The starting design is an antibody Fv modelled against a SnoaL-like domain-containing protein, with its heavy chain lying mainly across helices and a neighbouring loop and its light chain against the strands. All structures and outcomes here are computational predictions, and none comes from an assay.

Target sequence: MSTENTPQARAIALVTAYYDAFNRGDRQAMLALLSDDVAHDLNQGPRETGREAFAAFMQRMDASYRERLEDIVVMATADGTRAAAEYVVHGQYLEDDEGLPPANGQTYVLPGGAFFDIRDGRIARVSNYYNLQDWIAQVG

Starting design, numbered sequentially along each chain: VH: QVQLVQSGAEVKKPGASVKVSCKASGYTFGVDRIHWVRQAPGQGLEWMGRINEVFGKTKYAPRLQDRVTMTRDTSTSTVYMELSSLRSEDTAVYYCARSNYHGYWYWGQGTTVTVSS VL: DVVMTQSPLSLPVTLGQPASISCKSSQSLTNGDIDTFLNWFQQRPGQSPRRLIYEGSKRDSGVPDRFSGSGSGTDFTLKISRVEAEDVGVYYCMQDLQIQLTFGQGTRLEIK

The predicted pose of the binder on its target:
């Protein structure tokens, strides 16, 4: 089967590669898919900008959590400038994260999603969404 | 590619301490957890604890928590396990093992610690 | 503490025949029938342990397909469909549901 080379197909392939790298723990591969000025919208808190901030965020997450994404579905607009993903997070809370309940190895299963801007073949925005109260109920 | 290289064998007397090192390579140090697992002669595996590479936070097995200390030195990509007040039953091979972000396990070669009276 | 109990502790097997090792945990290692926090390790004579199976049934990279894991809840099994000479060693189950990891006592597999 030939690979479709539409803007939409390229956007889907890009976001798919991003999540493949996430699931194998390859943070450098994830960073390589982002623009220099990538916007990162957290479910809680202000926007962070740039690859360095994104890398620091990932390090903070790796300090407290172990996560795998399952059931990933990626969608994109026909012009390939916007994408979305939905998935289910399978995780374990391993170290205290400031302002959240104490960690004791609690496991969780949490539906989530993200929206993307894509520019010049790179991810220019990642905006993440999930139900924080659901997570707190599972780990509290 | 991932490699954990441990310090050499040690012979100690009861009451002494031992400090075993585990030098990591083949990945970016500071993102994973290093576990310590020991194995007495002819016996099974016993988890001793782990250290989080990022912030140096530790969790120890309850039976050992009063005697074990784990530290890390990010500048040398090295983790240390120190066991104090040694007894003959602490004679074992001591392993470090890396558990990465999605649960892969890589083991060091082991360090034999012999505690003899 | 999650106690992990293996049986048998000693398993003599004829070359080419199947082998089966049981592991029971003191509490469920499955999260709503979705995730399984059970691992199998192999330790060949004189070597460090090597992971064979994770998440109860998934083979680690480079592990021959004659090794398979199954089970759920508190009862788990490691099977070797046809034992080869290189399979001699001690096999451990291990739970990673809790921060405190615990191992089974080990099953020594030998060729008779």
């Amino acid at each position: 089967m030939s690979t479709e080379n539409t803007p939409q197909a390229r956007a889907i392939a890009l976001v798919t590669a991003y999540y493949d790298a996430f699931n194998r723990g390859d943070r450098q591969a994830m960073l390589a898919l982002l623009s220099d000025d990538v916007a990162h919208d957290l479910n809680q808190g202000p926007r962070e900008t740039g690859r360095e901030a994104f890398a620091a965020f990932m390090q903070r997450m790796d300090a407290s959590y172990r996560e795998r994404l399952e059931d990933i579905v990626v969608m994109a607009t026909a012009d390939g400038t916007r994408a979305a993903a939905e998935y289910v997070v399978h995780g374990q809370y391993l170290e205290d994260d400031e302002g959240l309940p104490p960690a004791n190895g609690q496991t969780y299963v949490l539906p989530g999603g993200a929206f993307f801007d894509i520019r010049d073949g790179r991810i220019a925005r990642v905006s993440n969404y999930y139900n924080l109260q659901d997570w707190i109920a599972q780990v509290g | 590619q991932v490699q954990l290289v441990q310090s050499g064998a040690e012979v100690k007397k009861p009451g002494a301490s031992v400090k075993v090192s585990c030098k990591a390579s083949g990945y970016t140090f500071g993102v994973d957890r290093i576990h310590w697992v020991r194995q007495a002669p002819g016996q099974g595996l016993e988890w001793m604890g782990r250290i989080n590479e990022v912030f140096g936070k530790t969790k120890y097995a309850p039976r050992l928590q009063d005697r074990v200390t784990m530290t890390r030195d990010t500048s040398t990509s090295t983790v240390y396990m120190e066991l104090s007040s040694l007894r003959s039953e602490d004679t074992a091979v001591y392993y470090c093992a890396r558990s990465n972000y999605h649960g892969y396990w890589y083991w060091g070669q082991g360090t034999t610690v012999t505690v003899s009276s | 503490d999650v106690v992990m109990t293996q049986s048998p502790l000693s398993l003599p097997v004829t070359l080419g025949q199947p082998a089966s090792i049981s592991c029971k945990s003191s509490q469920s290692l499955t999260n709503g029938d979705i995730d399984t926090f059970l691992n199998w390790f192999q330790q060949r004579p004189g070597q460090s342990p090597r992971r064979l199976i994770y998440e109860g049934s998934k083979r680690d990279s480079g592990v021959p397909d004659r090794f398979s894991g199954s089970g759920s809840g508190t009862d788990f099994t490691l099977k070797i469909s046809r034992v080869e000479a290189e399979d001699v060693g001690v096999y451990y189950c291990m739970q990673d549901l809790q921060i405190q990891l615990t191992f089974g006592q080990g099953t020594r597999l030998e060729i008779k």

Heavy-chain Arg33 and Asn52 hydrogen-bond to the target backbone around Ala63, heavy-chain Arg50 pairs with target Glu95, and CDR-H3 rests near target Gly25. Light-chain Asp35 and Glu55 form salt bridges with target Arg68, as light-chain Asp96 does with target Arg66.

## Design 1

Once heavy-chain Lys57 to Asn, Tyr101 to Gln and His102 to Leu are introduced, the predicted interaction weakens. The original side chains touch target Glu95, Phe22 and Gly25, and Asn23, respectively. Losing that packing may matter, but the variant has no reliable pose to confirm it.

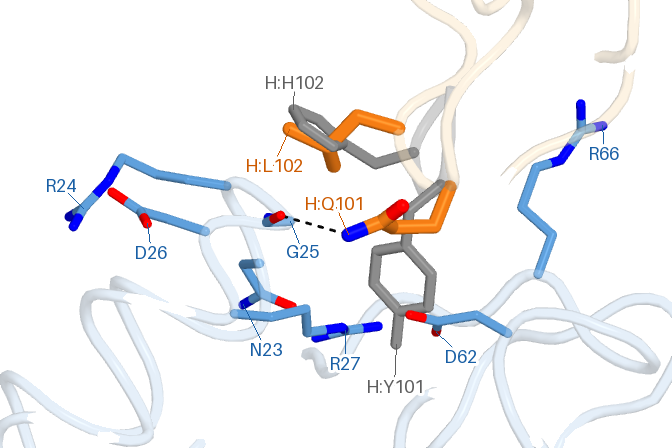
Heavy-chain Tyr101 to Gln and His102 to Leu are shown near target Asn23 and Gly25, with old side chains gray, new ones orange and target residues blue. These views use one predicted model apiece and draw its polar contacts as dashes; the discussion ignores those that don't recur across predictions.

## Design 2

With heavy-chain Lys59 to Leu and Tyr101 to Glu, plus light-chain Gln98 to Tyr, the interface is likely worse than that of the running best. Only heavy-chain Tyr101 has substantial contacts to lose, so trading its ring for a charge is a plausible cause, though the new placement is uncertain.

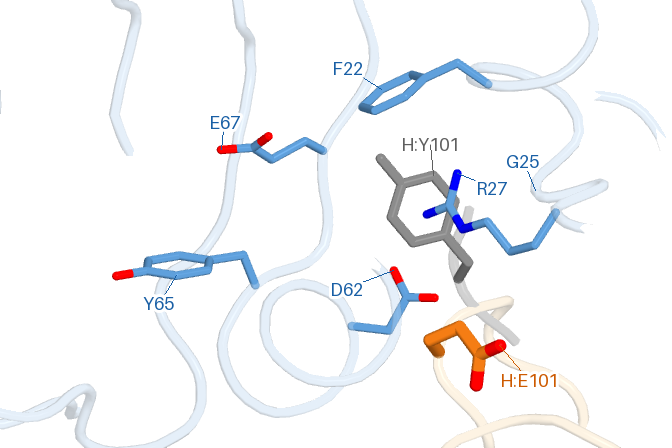
Heavy-chain Tyr101 to Glu is shown with target Phe22, Gly25 and Asp62.

## Design 3

Bearing heavy-chain Lys57 to Leu and light-chain Asn31 to Asp and Ile99 to Val, the binder is predicted to bind less strongly. Light-chain Asn31 normally hydrogen-bonds to target Thr107, while light-chain Ile99 nestles against target Leu94, Asn104 and Gly105. Valine might underfill that space, but the model is too uncertain to tell.

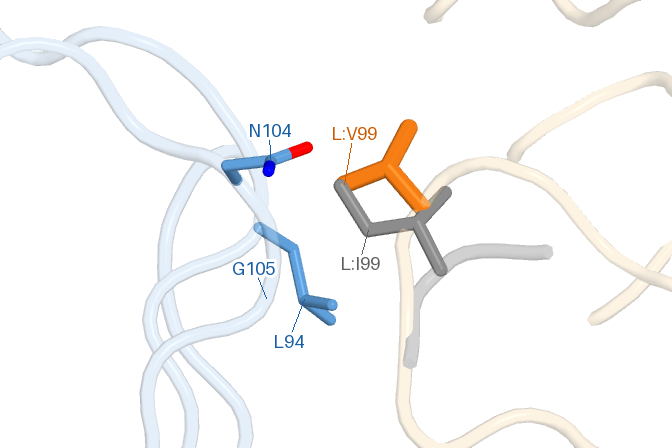
Light-chain Ile99 to Val is shown beside target Leu94, Asn104 and Gly105.

## Design 4

Introducing heavy-chain Arg33 to Leu, Asn52 to His and Tyr101 to Thr is expected to lower binding. The arginine donates hydrogen bonds to the backbone of target Asp62 and Ala63, which a leucine side chain cannot do, and the asparagine also holds target Ala63. No dependable pose shows what replaces them.

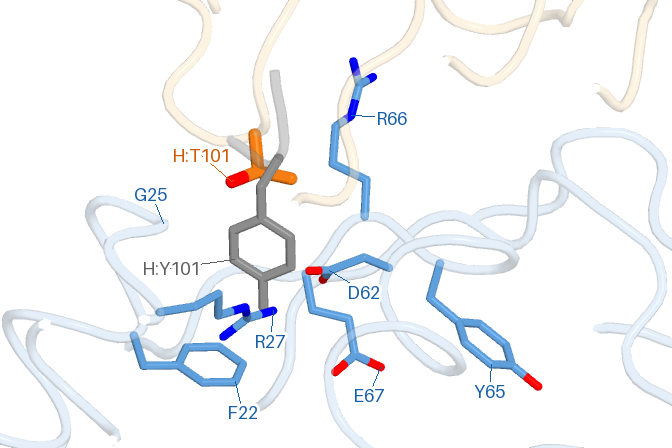
Heavy-chain Tyr101 to Thr is laid onto the earlier pose near target Phe22 and Gly25.

## Design 5

When heavy-chain Val31 to Arg and Arg50 to Tyr enter the running best with light-chain Asp96 to Tyr, predicted binding declines. The valine only grazes target Asp62, but the tyrosines replace the charged partners of target Glu95 and Arg66. Those salt bridges are the likelier loss, although the new geometry is unresolved.

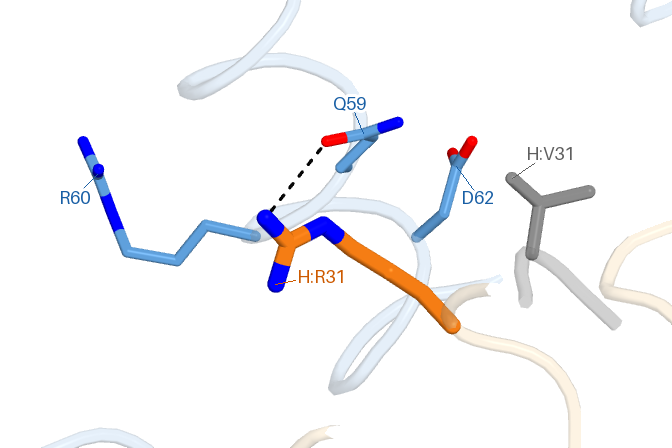
Heavy-chain Val31 to Arg is shown with target Gln59, Arg60 and Asp62.

## Design 6

The mutant with heavy-chain Arg33 to Tyr and Phe55 to Val and light-chain Asp35 to Gln should bind less avidly than the running best. Both original heavy-chain residues engage target Ala63, and the aspartate holds target Arg68 and His90. Two patches may therefore suffer together, though this variant cannot be placed confidently.

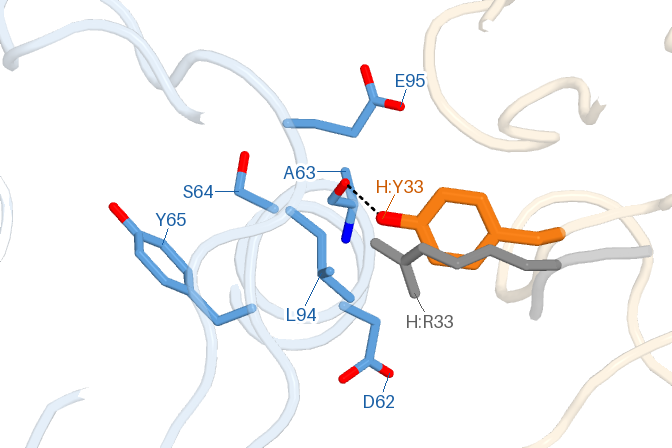
Heavy-chain Arg33 to Tyr is shown among target Asp62, Ala63 and Leu94.

## Design 7

Once heavy-chain Arg50 to Phe and Lys59 to Arg and light-chain Ile99 to Tyr are introduced, the computed interaction weakens. Phenylalanine cannot keep the salt bridge to target Glu95, and tyrosine may crowd the isoleucine's place by target Asn104. Without a trustworthy pose, both remain guesses. The starting design is still the running best.

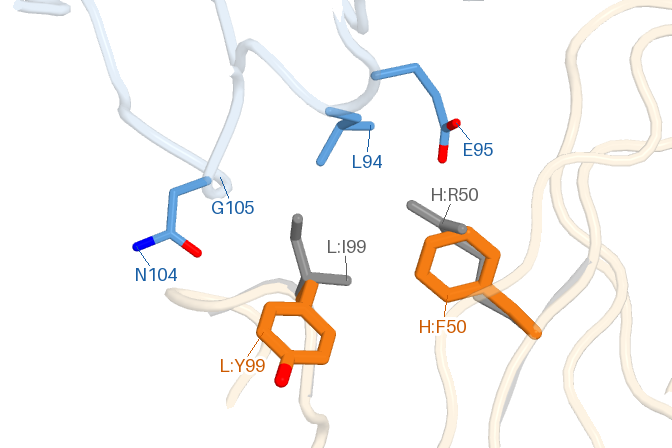
Light-chain Ile99 to Tyr and heavy-chain Arg50 to Phe are laid onto the earlier pose beside target Leu94, Glu95, Asn104 and Gly105.

## Design 8

With heavy-chain Tyr101 to Asn and His102 to Trp, plus light-chain Ile34 to Val, the interface is likely far better, and this becomes the running best. Heavy-chain Asn101 leaves target Phe22 and Gly25 to hydrogen-bond with the backbone of target Asp62 and Tyr65 and lie against Arg66. Heavy-chain Trp102 spreads over target Arg24, Gly25, Arg27 and Asp62, where histidine reached only Asn23.

Light-chain Val34 keeps target His90 but releases Val109, and light-chain Glu55 loses its salt bridge. I suspect the short amide's backbone bonds and the broad indole outweigh these losses, but no substitution is tested alone.

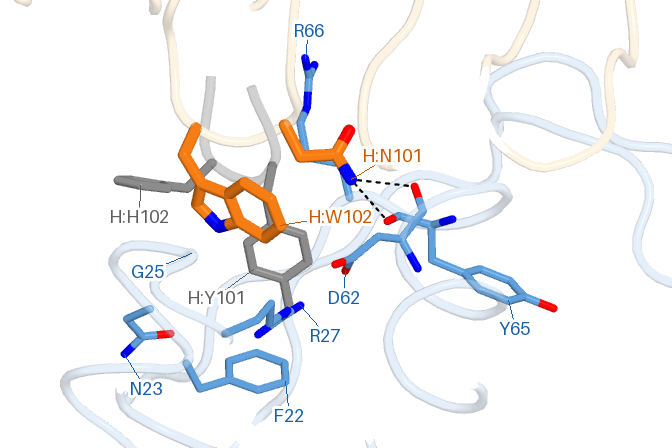
Heavy-chain Tyr101 to Asn and His102 to Trp are shown with target Gly25, Arg27, Asp62 and Tyr65.

## Design 9

Bearing heavy-chain Lys57 to Arg and Trp102 to Tyr and light-chain Val34 to Arg, the binder is predicted to bind about as strongly, so the running best stands. Heavy-chain Tyr102 keeps most of the tryptophan's packing and hydrogen-bonds to target Arg27 and the Glu67 backbone. Heavy-chain Arg57 pairs with target Glu95, and light-chain Arg34 with target Glu70 and Asp71. The extra salt bridges bring no net gain, perhaps because desolvating the charges offsets them.

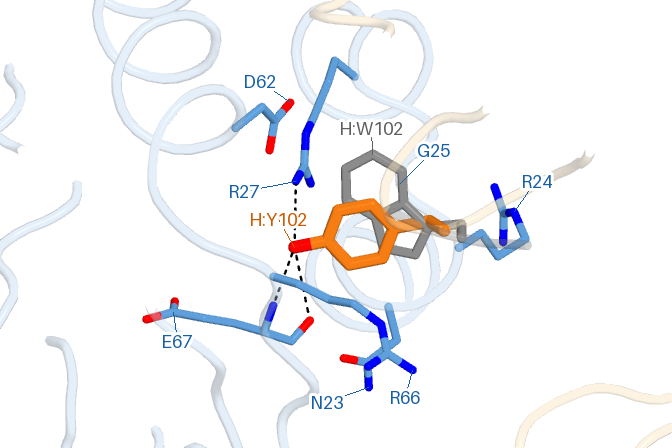
Heavy-chain Trp102 to Tyr is shown near target Arg24, Arg27 and Glu67.

## Design 10

Introducing heavy-chain Arg33 to Phe, Lys59 to Tyr and Trp102 to Ser is expected to lower binding. The phenylalanine touches target Arg66, Leu94 and Glu95 but forfeits the arginine's backbone bonds, the serine reaches only target Arg24, and the tyrosine makes little contact. Heavy-chain Asn101 also loses its bonds to the target backbone, so the damage seems to spread beyond the substituted sites.

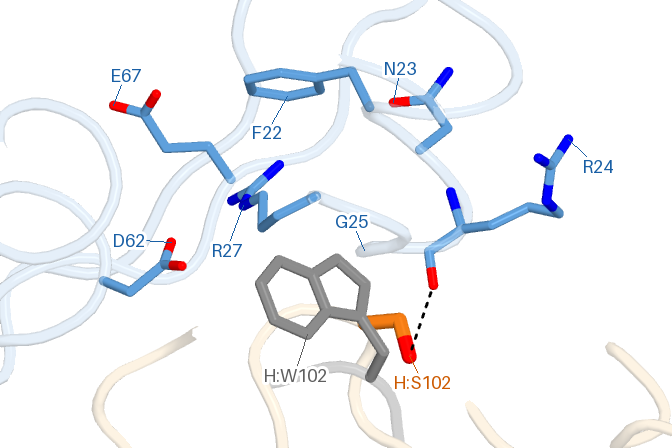
Heavy-chain Trp102 to Ser is shown with target Arg24, Gly25 and Arg27.

## Design 11

When heavy-chain Asn100 to Arg and light-chain Asn31 to His and Leu97 to Lys enter the running best, predicted binding improves, and all are carried forward. Light-chain His31 retains the hydrogen bond to target Thr107 and adds packing against Thr107 and Tyr108, as a polar ring can. Light-chain Lys97 keeps its backbone bond to target Gln92, while heavy-chain Arg100 merely brushes target Gly25.

Elsewhere, heavy-chain Phe29 settles against target Leu31 and Gln59, heavy-chain Arg33 pairs with target Glu95, and heavy-chain Trp102 leaves target Arg24 and Gly25. The gain may partly reflect this wider adjustment.

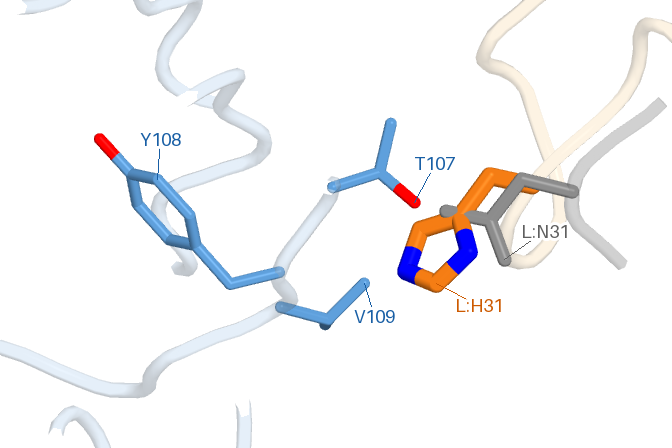
Light-chain Asn31 to His is shown beside target Thr107, Tyr108 and Val109.

## Design 12

The mutant with heavy-chain Arg33 to Asn and Lys57 to Asp and light-chain Asp96 to Gln should bind far less avidly than the running best. It removes salt bridges to target Glu95 and Arg66, and puts an acid where lysine lay against that glutamate. Spoiled charge complementarity is a reasonable inference, though no firm pose emerges.

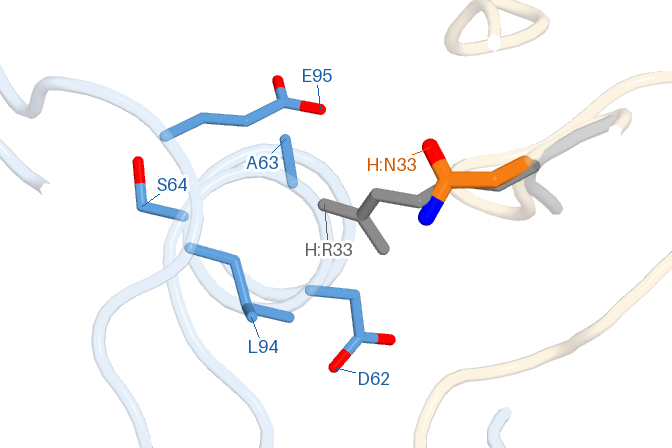
Heavy-chain Arg33 to Asn is laid onto the earlier pose near target Ala63, Leu94 and Glu95.

## Design 13

Once heavy-chain Arg100 to Tyr and light-chain Glu55 to Asp and Asp96 to Tyr are introduced, the modelled interaction weakens sharply. Heavy-chain position 100 stays peripheral, and light-chain position 55, again paired with target Arg68 in the running best, keeps that bridge. Light-chain Tyr96, however, only leans on target Arg66, where aspartate made a salt bridge and a backbone hydrogen bond. That is my main suspect, although heavy-chain Phe29 also loses packing against target Arg27, Leu31 and Ala55.

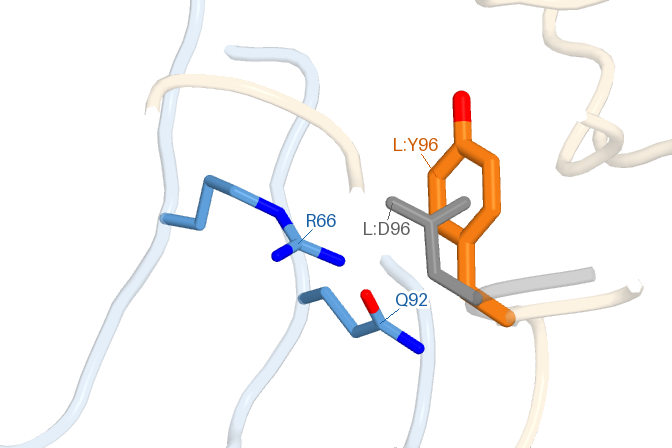
Light-chain Asp96 to Tyr is shown with target Arg66 and Gln92.

## Design 14

With heavy-chain Phe55 to Asn and light-chain Asp33 to Phe and Phe37 to Leu, the interface is likely worse than that of the running best. Heavy-chain Phe55 covers target Gln59 and Ala63, and light-chain Phe37 covers target Arg66 and Thr107, whereas their smaller replacements hardly reach the surface. Light-chain His31 also loses its hydrogen bond. New packing between light-chain Phe33 and target His90 apparently cannot compensate.

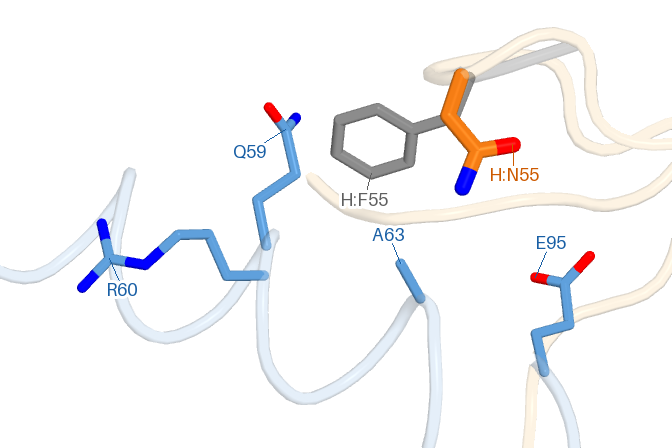
Heavy-chain Phe55 to Asn is shown near target Gln59, Ala63 and Glu95.

## Design 15

Bearing heavy-chain Lys59 to Phe and Trp102 to His and light-chain Lys97 to Leu, the binder is predicted to bind more strongly and becomes the running best. Heavy-chain Phe59 rests against target Glu95, where lysine had no lasting contact. Heavy-chain Trp102 by now lies along target Arg66, Glu67 and Arg68, and histidine preserves both arginine contacts and the bond to the Glu67 backbone. Light-chain position 97 holds target Gln92 through its backbone either way. The added phenylalanine packing may explain the gain, but it is not isolated.

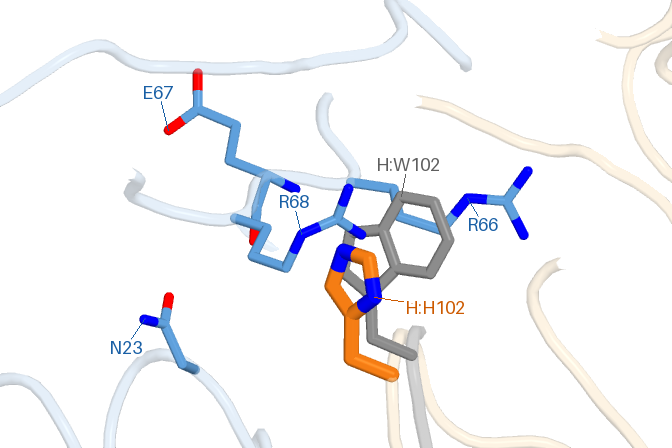
Heavy-chain Trp102 to His is shown with target Arg66, Glu67 and Arg68.

## What the predictions favor

Design 15 is the best overall, with a confidently modelled interface and predicted binding far better than at the start. It carries heavy-chain Lys59 to Phe, Asn100 to Arg and Tyr101 to Asn, and light-chain Asn31 to His and Ile34 to Val.

Final sequence: VH: QVQLVQSGAEVKKPGASVKVSCKASGYTFGVDRIHWVRQAPGQGLEWMGRINEVFGKTFYAPRLQDRVTMTRDTSTSTVYMELSSLRSEDTAVYYCARSRNHGYWYWGQGTTVTVSS VL: DVVMTQSPLSLPVTLGQPASISCKSSQSLTHGDVDTFLNWFQQRPGQSPRRLIYEGSKRDSGVPDRFSGSGSGTDFTLKISRVEAEDVGVYYCMQDLQIQLTFGQGTRLEIK

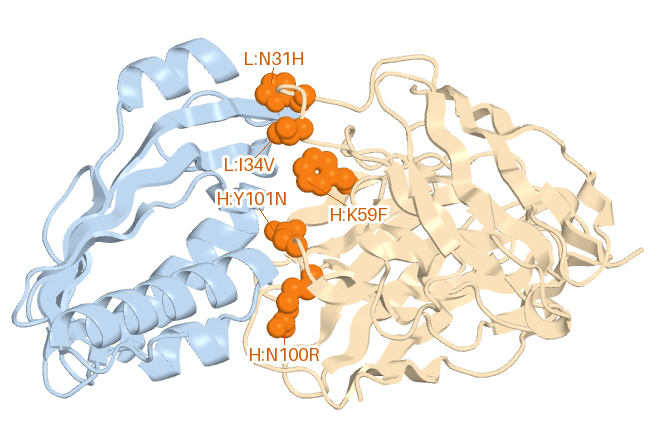
The final complex is shown with the target pale blue, the binder pale orange and side chains that differ from the start as orange spheres.

The predictions favor matching both charged regions of this target: heavy-chain Arg33 and Arg50 for target Glu95, light-chain Asp96 for target Arg66, and acids at light-chain positions 35 and 55 for target Arg68. They also favor hydrogen bonds from heavy-chain Arg33 and Asn101 to the target backbone between Asp62 and Tyr65. Polarity alone may not suffice at heavy-chain position 101, since designs with glutamine, glutamate or threonine there fare worse, albeit alongside other substitutions.

Around this polar core, the preferred packing comes from rings: heavy-chain Phe29, Phe55 and Phe59, and light-chain His31 and Phe37. Heavy-chain position 102 appears to accept histidine, tryptophan or tyrosine, and light-chain position 97 either leucine or lysine. The changes to avoid, judging from combined substitutions, are neutralizing heavy-chain Arg33 or Arg50 or light-chain Asp96, and replacing the contacting phenylalanines or the ring at heavy-chain position 102 with smaller, nonaromatic side chains.